# Mutating a minibinder against Catellatospora thioredoxin

The target is thioredoxin from Catellatospora.

Target sequence: MGTVEFTTDNFVEQTSGEGITFIDFWAEWCGPCKRFAPVYERAAESHPDITFGKVDTEAQQELAAMFNIQSIPTIMAIRDDVVVYSEPGAMPDAAFTDLIKKVREIDPERLKAAKTEHEDHAH

Starting binder sequence: QKFSKKQLKVFFRIFMRAVKFFKSNGIGDTDNLKKQAQYFKEKLEEFLEEEEEEDEDDEEFAEEFIKKLKEVLKELAQ

Computed backbone of the complex, before any changes:
Amino acid sequence: MGTVEFTTDNFVEQTSGEGITFIDFWAEWCGPCKRFAPVYERAAESHPDITFGKVDTEAQQELAAMFNIQSIPTIMAIRDDVVVYSEPGAMPDAAFTDLIKKVREIDPERLKAAKTEHEDHAH
Amino acid sequence: QKFSKKQLKVFFRIFMRAVKFFKSNGIGDTDNLKKQAQYFKEKLEEFLEEEEEEDEDDEEFAEEFIKKLKEVLKELAQ
């Protein structure tokens, strides 16, 4: 229901496990970020099963550094603990809707393949 | 700012899976992935240095992750 502010404190909780999470990396000084914000907010209203997070790169510099965010806005999609999309650039409603559809439609076997080369014995 | 053991494990899992996924699909910014790996290795090294009194399990996971990140860096350099 709407967007969620992501910080280093809640990032793990918000992105871990089954499901889809989008992340909008932004900053107040960024004009294209502001033009994208209403597109992102509308998508969040239309897809209550998906988490739409926002990272204020000025307030969350270490988190932005972890993903080497070099240009804003950057839109990232994580599905089942796999980053499946990470690109700079604002986009219009139609393009973002298409991206959401593509993320939902990713072949589960390709996601499974990305997981099988990582030895994760713990939780 | 320090990341906890739990955060580092989740970040590592996300990163390694991203590398695999992007390479399997013939997409992704190799230079960006290299910089992510370098930064993450730095954070793991800081974890080891600042927590010298940590138990042996904490050191083993971080050293294992650093080894794998070095392998990824070699692979991406090609």
């Amino acid at each position: 229901m709407g967007t969620v502010e992501f910080t280093t404190d809640n990032f793990v909780e918000q992105t871990s496990g089954e499901g889809i999470t989008f992340i909008d990396f932004w900053a107040e000084w960024c004009g294209p970020c502001k033009r994208f914000a209403p597109v992102y907010e509308r998508a969040a209203e239309s897809h209550p099963d998906i988490t739409f997070g926002k990272v204020d790169t000025e307030a969350q510099q270490e988190l932005a550094a972890m993903f080497n965010i070099q240009s804003i806005p950057t839109i990232m999609a994580i599905r089942d603990d796999v980053v499946v999309y990470s690109e700079p650039g604002a986009m219009p409603d139609a393009a973002f809707t298409d991206l959401i559809k593509k993320v939902r439609e990713i072949d589960p076997e390709r996601l499974k393949a990305a997981k099988t080369e990582h030895e994760d014995h713990a939780h | 700012q320090k990341f906890s053991k739990k955060q580092l494990k989740v970040f590592f899992r996300i990163f390694m899976r991203a590398v695999k996924f992007f390479k399997s699909n013939g997409i992704g910014d190799t230079d960006n992935l290299k910089k992510q790996a370098q930064y993450f290795k730095e954070k793991l090294e800081e974890f080891l240095e600042e927590e010298e009194e940590e138990d042996e399990d904490d050191e083993e996971f971080a050293e294992e992750f650093i080894k794998k990140l070095k392998e990824v860096l070699k692979e991406l350099a090609q």

Every structure here is computed, and every statement about binding is a prediction from those models rather than a measurement.

## 1. R17W/F21Y

This pair is predicted to impair binding severely. In the starting binder's first helix, Arg17 forms a salt bridge with the target's Asp81, while Phe21 lies against target residues Val82, Val84, Ile106, Arg110 and Ala114. The variant cannot be placed reliably, so neither mutation can be singled out.

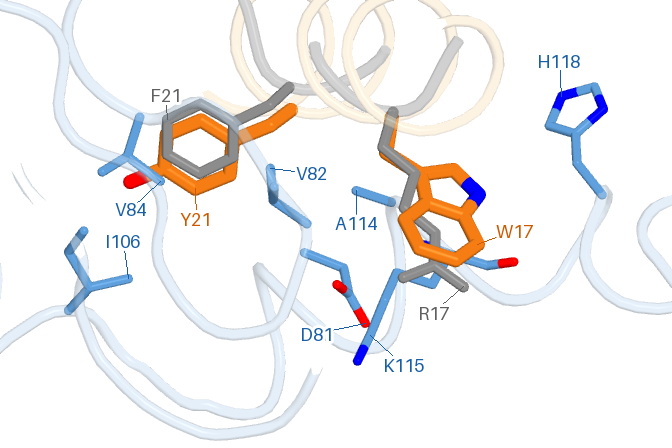
R17W/F21Y near the target's Asp81, Val82 and Val84, with old side chains in gray, new ones in orange and target residues in blue. Only one of the repeated predictions is pictured each time, with dashes for its possible hydrogen bonds; the text follows the consensus of the predictions, so the two can differ.

## 2. K9A/F21K/F22Q

Predicted binding weakens sharply, and no convincing complex emerges. Binder Lys9 has no lasting target contact, but Phe21 and Phe22 together cover the target's strand from Val82 to Tyr85. Putting charged and polar groups on this greasy surface is a plausible cause.

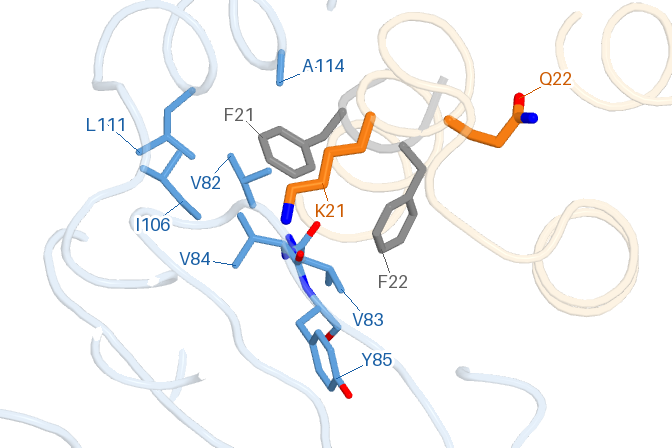
F21K/F22Q overlaid on the earlier pose, beside target residues Val82 to Tyr85.

## 3. V10T/F21L

These mutations are also predicted to impair binding greatly, leaving the pose uncertain. Threonine adds polarity where binder Val10 meets the target's Val12, and leucine offers less surface than Phe21. Either could contribute.

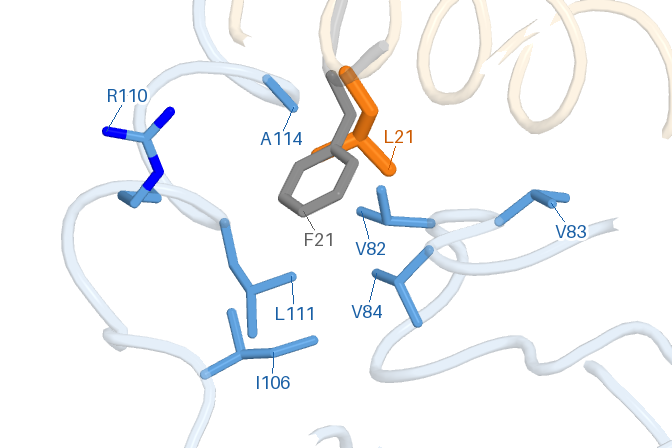
F21L overlaid on the earlier pose, near the target's Val82, Val84 and Ala114.

## 4. Q36R

Q36R is predicted to weaken binding. From the binder's second helix, Gln36 hydrogen-bonds to the backbone of the target's Phe67. Arginine still touches Phe67 and Asn68 but loses that bond, which new polar contacts with the target's tail apparently fail to offset.

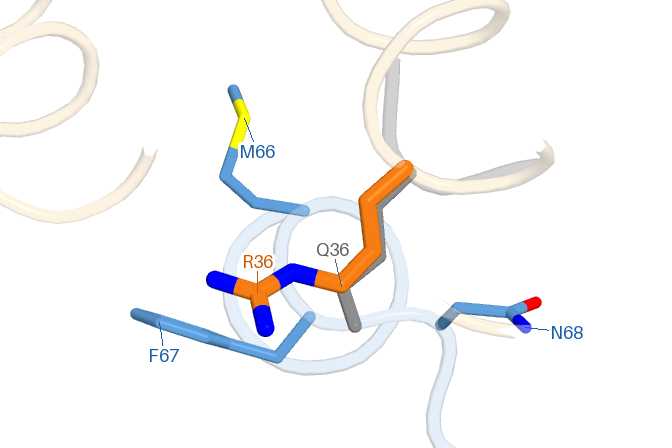
Q36R beside the target's Phe67 and Asn68.

## 5. F22M

Predicted binding is essentially unchanged. Methionine gives up the contacts of binder Phe22 with the target's Val83, Val84 and Tyr85, while binder Ile14 picks up the target's Asp81. The ring seems dispensable, though the starting design remains the running best.

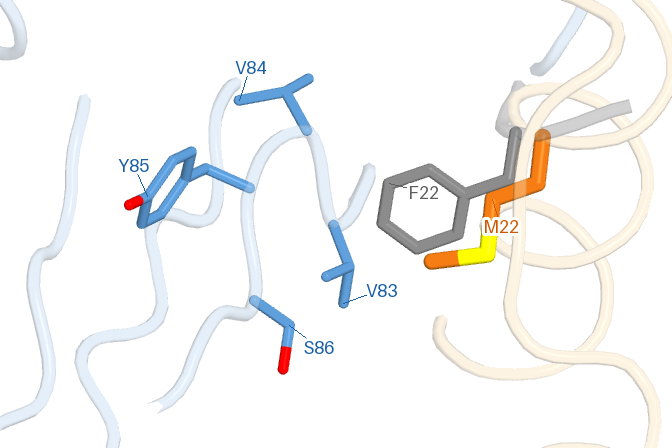
F22M next to the target's Val83, Val84 and Tyr85.

## 6. V10I/F21L/F22Y

The trio is predicted to weaken binding drastically, with no dependable pose to inspect. All three mutations sit in the binder's first helix and look conservative. F21L has now appeared in two large losses, which casts suspicion on it without isolating it.

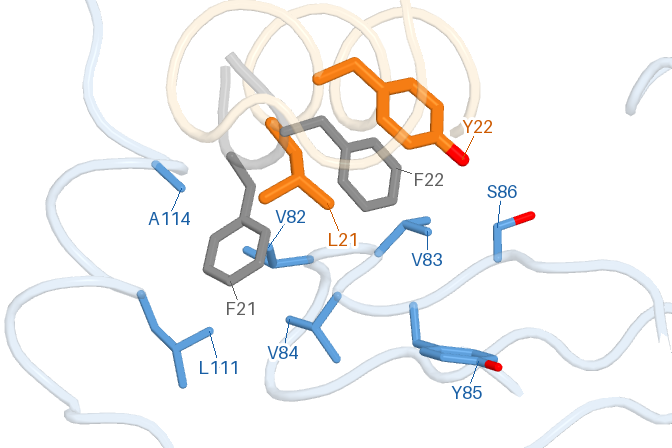
F21L/F22Y near target residues Val82 to Tyr85.

## 7. A18T

A18T is predicted to improve binding and becomes the running best. Binder Ala18 simply rests against the target's Val83. Threonine keeps that contact and adds a hydrogen bond to the Val83 backbone, the likely source of the gain. An exposed strand backbone offers polar partners even where its side chains are hydrophobic.

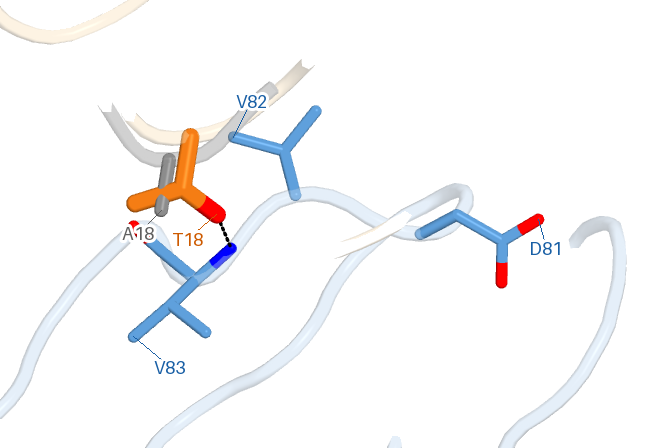
A18T beside the target's Val82 and Val83.

## 8. R17N/F61M

Together these are predicted to strengthen binding, and both carry forward. Binder Arg17 pairs with the target's Asp81 and bonds to the Asp80 backbone, but also sits near the target's positive Lys115. Neutral asparagine bonds to the Asp81 backbone and still touches Lys115, so relief of repulsion may outweigh the lost salt bridge. Position 61, in the binder's third helix, makes no steady target contact, but its contribution cannot be separated.

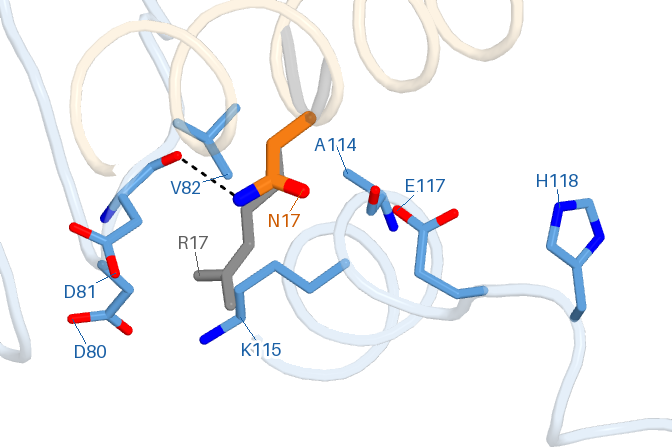
R17N among the target's Asp80, Asp81 and Lys115.

## 9. F21M

Methionine at binder position 21 is predicted to impair binding. It keeps the target's Val82, Arg110 and Ala114 and gains Leu111, but loses Val84. A flexible chain probably fills this space between strand and helix less well than a flat ring.

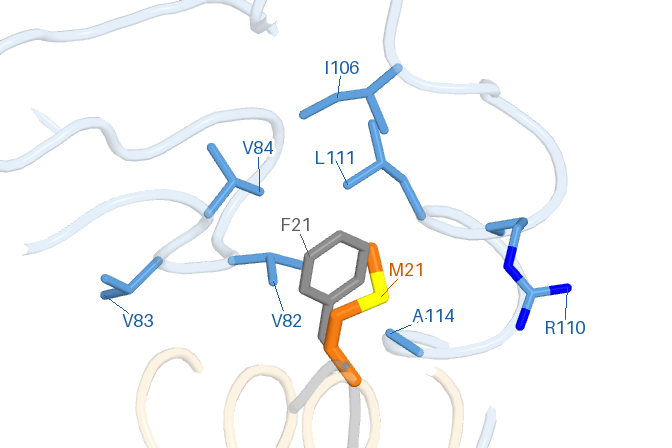
F21M among the target's Val82, Val84, Leu111 and Ala114.

## 10. F21Y

Tyrosine leaves predicted binding about level and is not adopted. Like binder Phe21, it contacts the target's Val82, Val84 and Ala114, although it loses Arg110. This points toward R17W as the trouble in variant 1, though the surrounding binder has since changed.

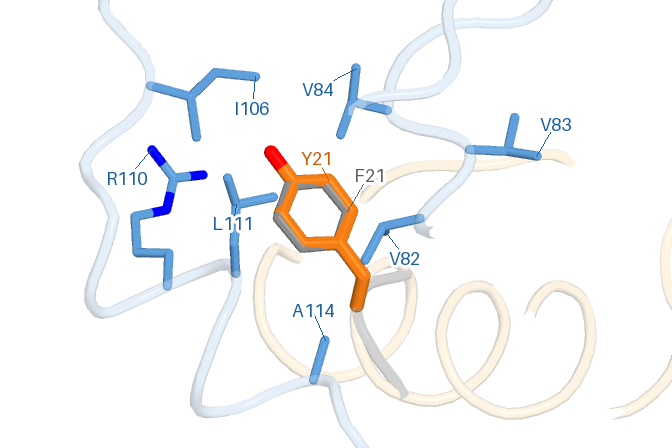
F21Y among the target's Val82, Val84 and Ala114.

## 11. F22M/N25E/D57E

This combination is predicted to improve binding and becomes the running best. At binder position 25, glutamate turns a hydrogen bond with the target's Arg110 into a salt bridge. Binder Phe22 has already lost steady contact, and methionine only grazes the target's Val83. Position 57 in the third helix has no regular contact before or after. The charge pair is the likeliest explanation, but N25E is not tested alone.

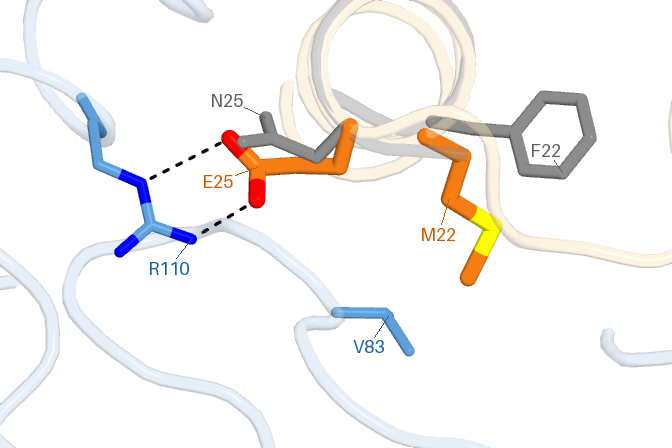
N25E/F22M with the target's Arg110 and Val83.

## 12. I14L/F65Y

Predicted binding hardly moves, so the running best stands. Binder Ile14 touches only the target's Asp81, whereas leucine also reaches Phe67, Ile78, Val82 and Val83. Binder position 65, in the third helix, stays out of steady contact. The contacts do not explain why the extra packing brings no gain.

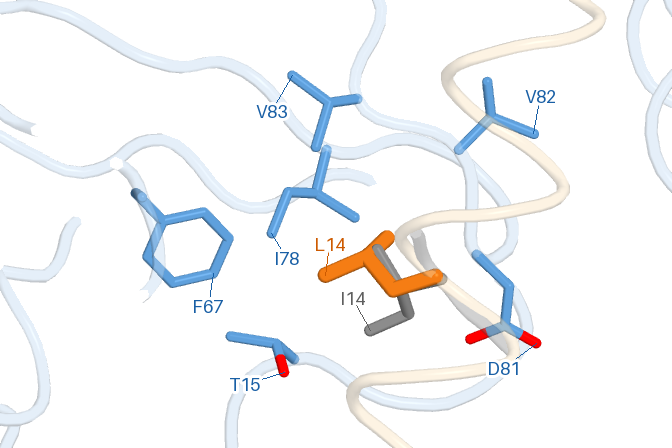
I14L near the target's Phe67, Ile78, Asp81 and Val83.

## 13. N17Q/Q36N/Y39D

These mutations are predicted to weaken binding substantially. Binder Gln17 preserves the bond to the target's Asp81 backbone, so the second helix looks more responsible. There, the shorter Asn36 bonds to the target's Asn68 instead of the Phe67 backbone. Asp39 gives up tyrosine's packing against the target's Ala65 and Met66 and its hydrogen bond to Glu62, which a negative side chain may repel.

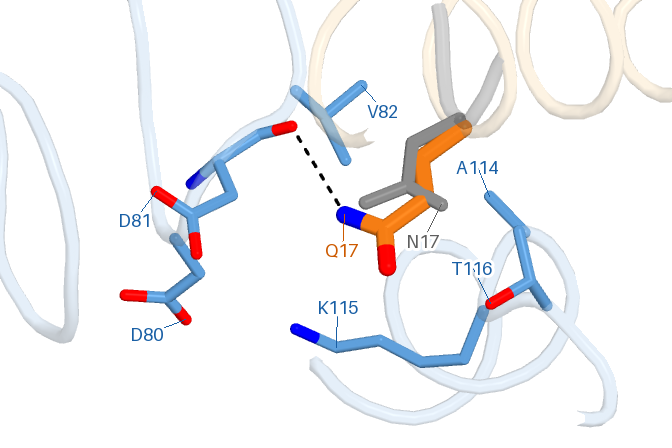
N17Q near the target's Asp81, Ala114, Lys115 and Thr116.

## 14. I14L

Alone, I14L is again predicted to leave binding about the same, and it is not kept. Leucine makes the same wider contacts, while the salt bridge from binder Arg13 to the target's Asp81 disappears. The two effects may cancel.

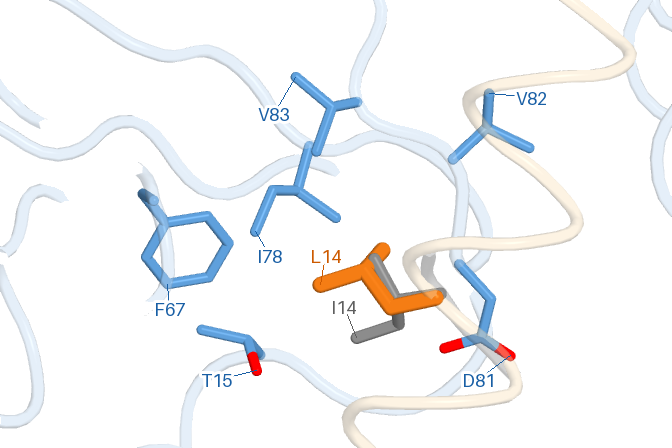
I14L beside the target's Phe67, Ile78 and Asp81.

## 15. K35G

K35G makes little difference to predicted binding and is set aside. Binder Lys35 leans on the target's Asn68, which glycine only brushes, while binder Asn32 gains a backbone hydrogen bond to that residue. The lysine contact appears to be peripheral.

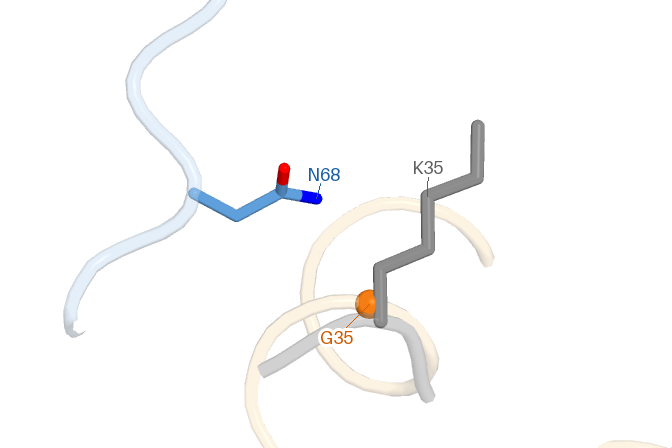
K35G next to the target's Asn68.

## 16. F3N/Q7V/R13E

This set is predicted to impair binding heavily. In the binder's opening loop, Asn3 trades phenylalanine's packing on the target's Thr8, Glu62 and Met66 for a hydrogen bond to Asp9. Binder Val7 finds hydrophobic contacts but loses glutamine's bond to the target's Thr8 backbone, and the charge reversal at position 13 removes the Asp81 salt bridge. The second helix also loses its polar links to the target's Phe67 and Glu62, so the damage may be shared.

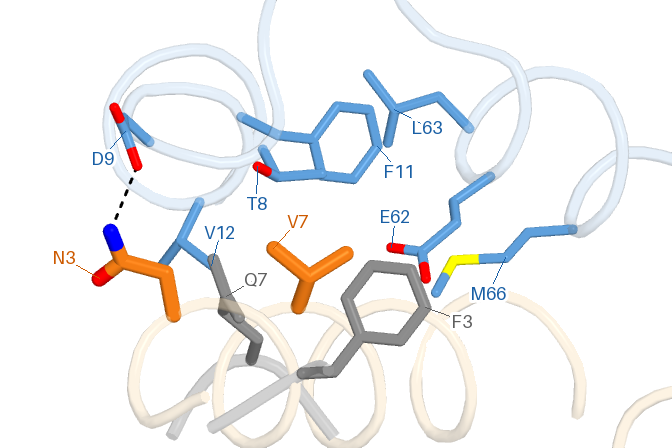
F3N/Q7V near the target's Thr8, Asp9, Glu62 and Met66.

## 17. F21Y

On the current running best, F21Y is predicted to be neutral once more and is not retained. Both rings contact the target's Val82, Val84, Leu111 and Ala114, and the hydroxyl adds no evident interaction.

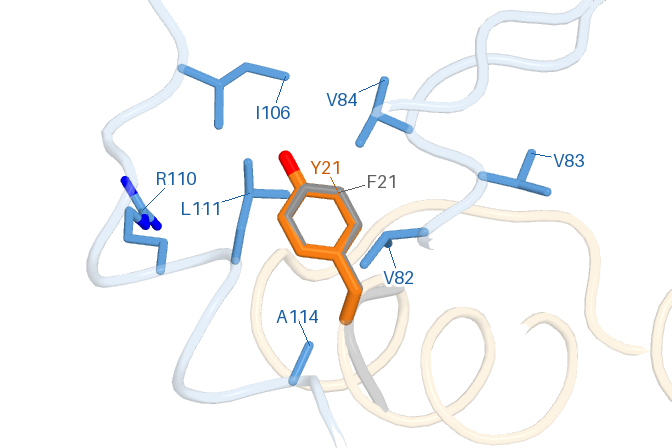
F21Y with the target's Val82, Val84, Leu111 and Ala114.

## The best design

Variant 11 is the overall best, carrying R17N/A18T/F22M/N25E/D57E/F61M. It is predicted to bind far more strongly than the starting design, with a confidently modelled interface.

Final binder sequence: QKFSKKQLKVFFRIFMNTVKFMKSEGIGDTDNLKKQAQYFKEKLEEFLEEEEEEDEEDEEMAEEFIKKLKEVLKELAQ

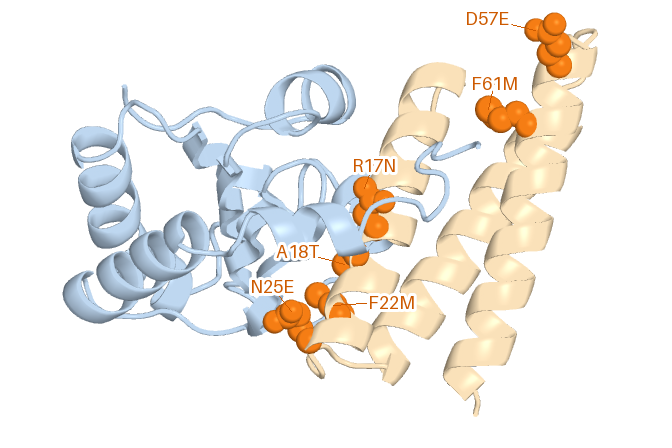
The final complex, with the target in pale blue, the binder in pale orange and side chains that differ from the start as orange spheres.

## What this target wants

Along the binder's first helix, the predictions favor an aromatic ring at position 21, either phenylalanine or tyrosine, against the target's Val82, Val84 and Ala114. Nearby they favor side chains that hydrogen-bond to the target's backbone: Thr18 to Val83 and, less certainly, Asn17 to Asp81. Glu25 opposite the target's Arg110 also belongs to a predicted gain.

The other side of the modelled interface centers on the target's Met66 and Phe67. Binder Phe3, Phe11, Tyr39 and Phe40 supply aromatic packing there, although none is tested singly. Binder Gln7 and Gln36 bond to the target's backbone, while Arg13 and Lys43 pair with its Asp81 and Glu62.

Binder positions 14, 22 and 35 tolerate the single mutations tried. The predictions argue against nonaromatic residues at 21 and against losing the backbone bond of Gln36. More tentatively, they disfavor tryptophan at 17, small polar replacements for Phe3 or Tyr39, and acidic side chains facing the target's Asp81 or Glu62.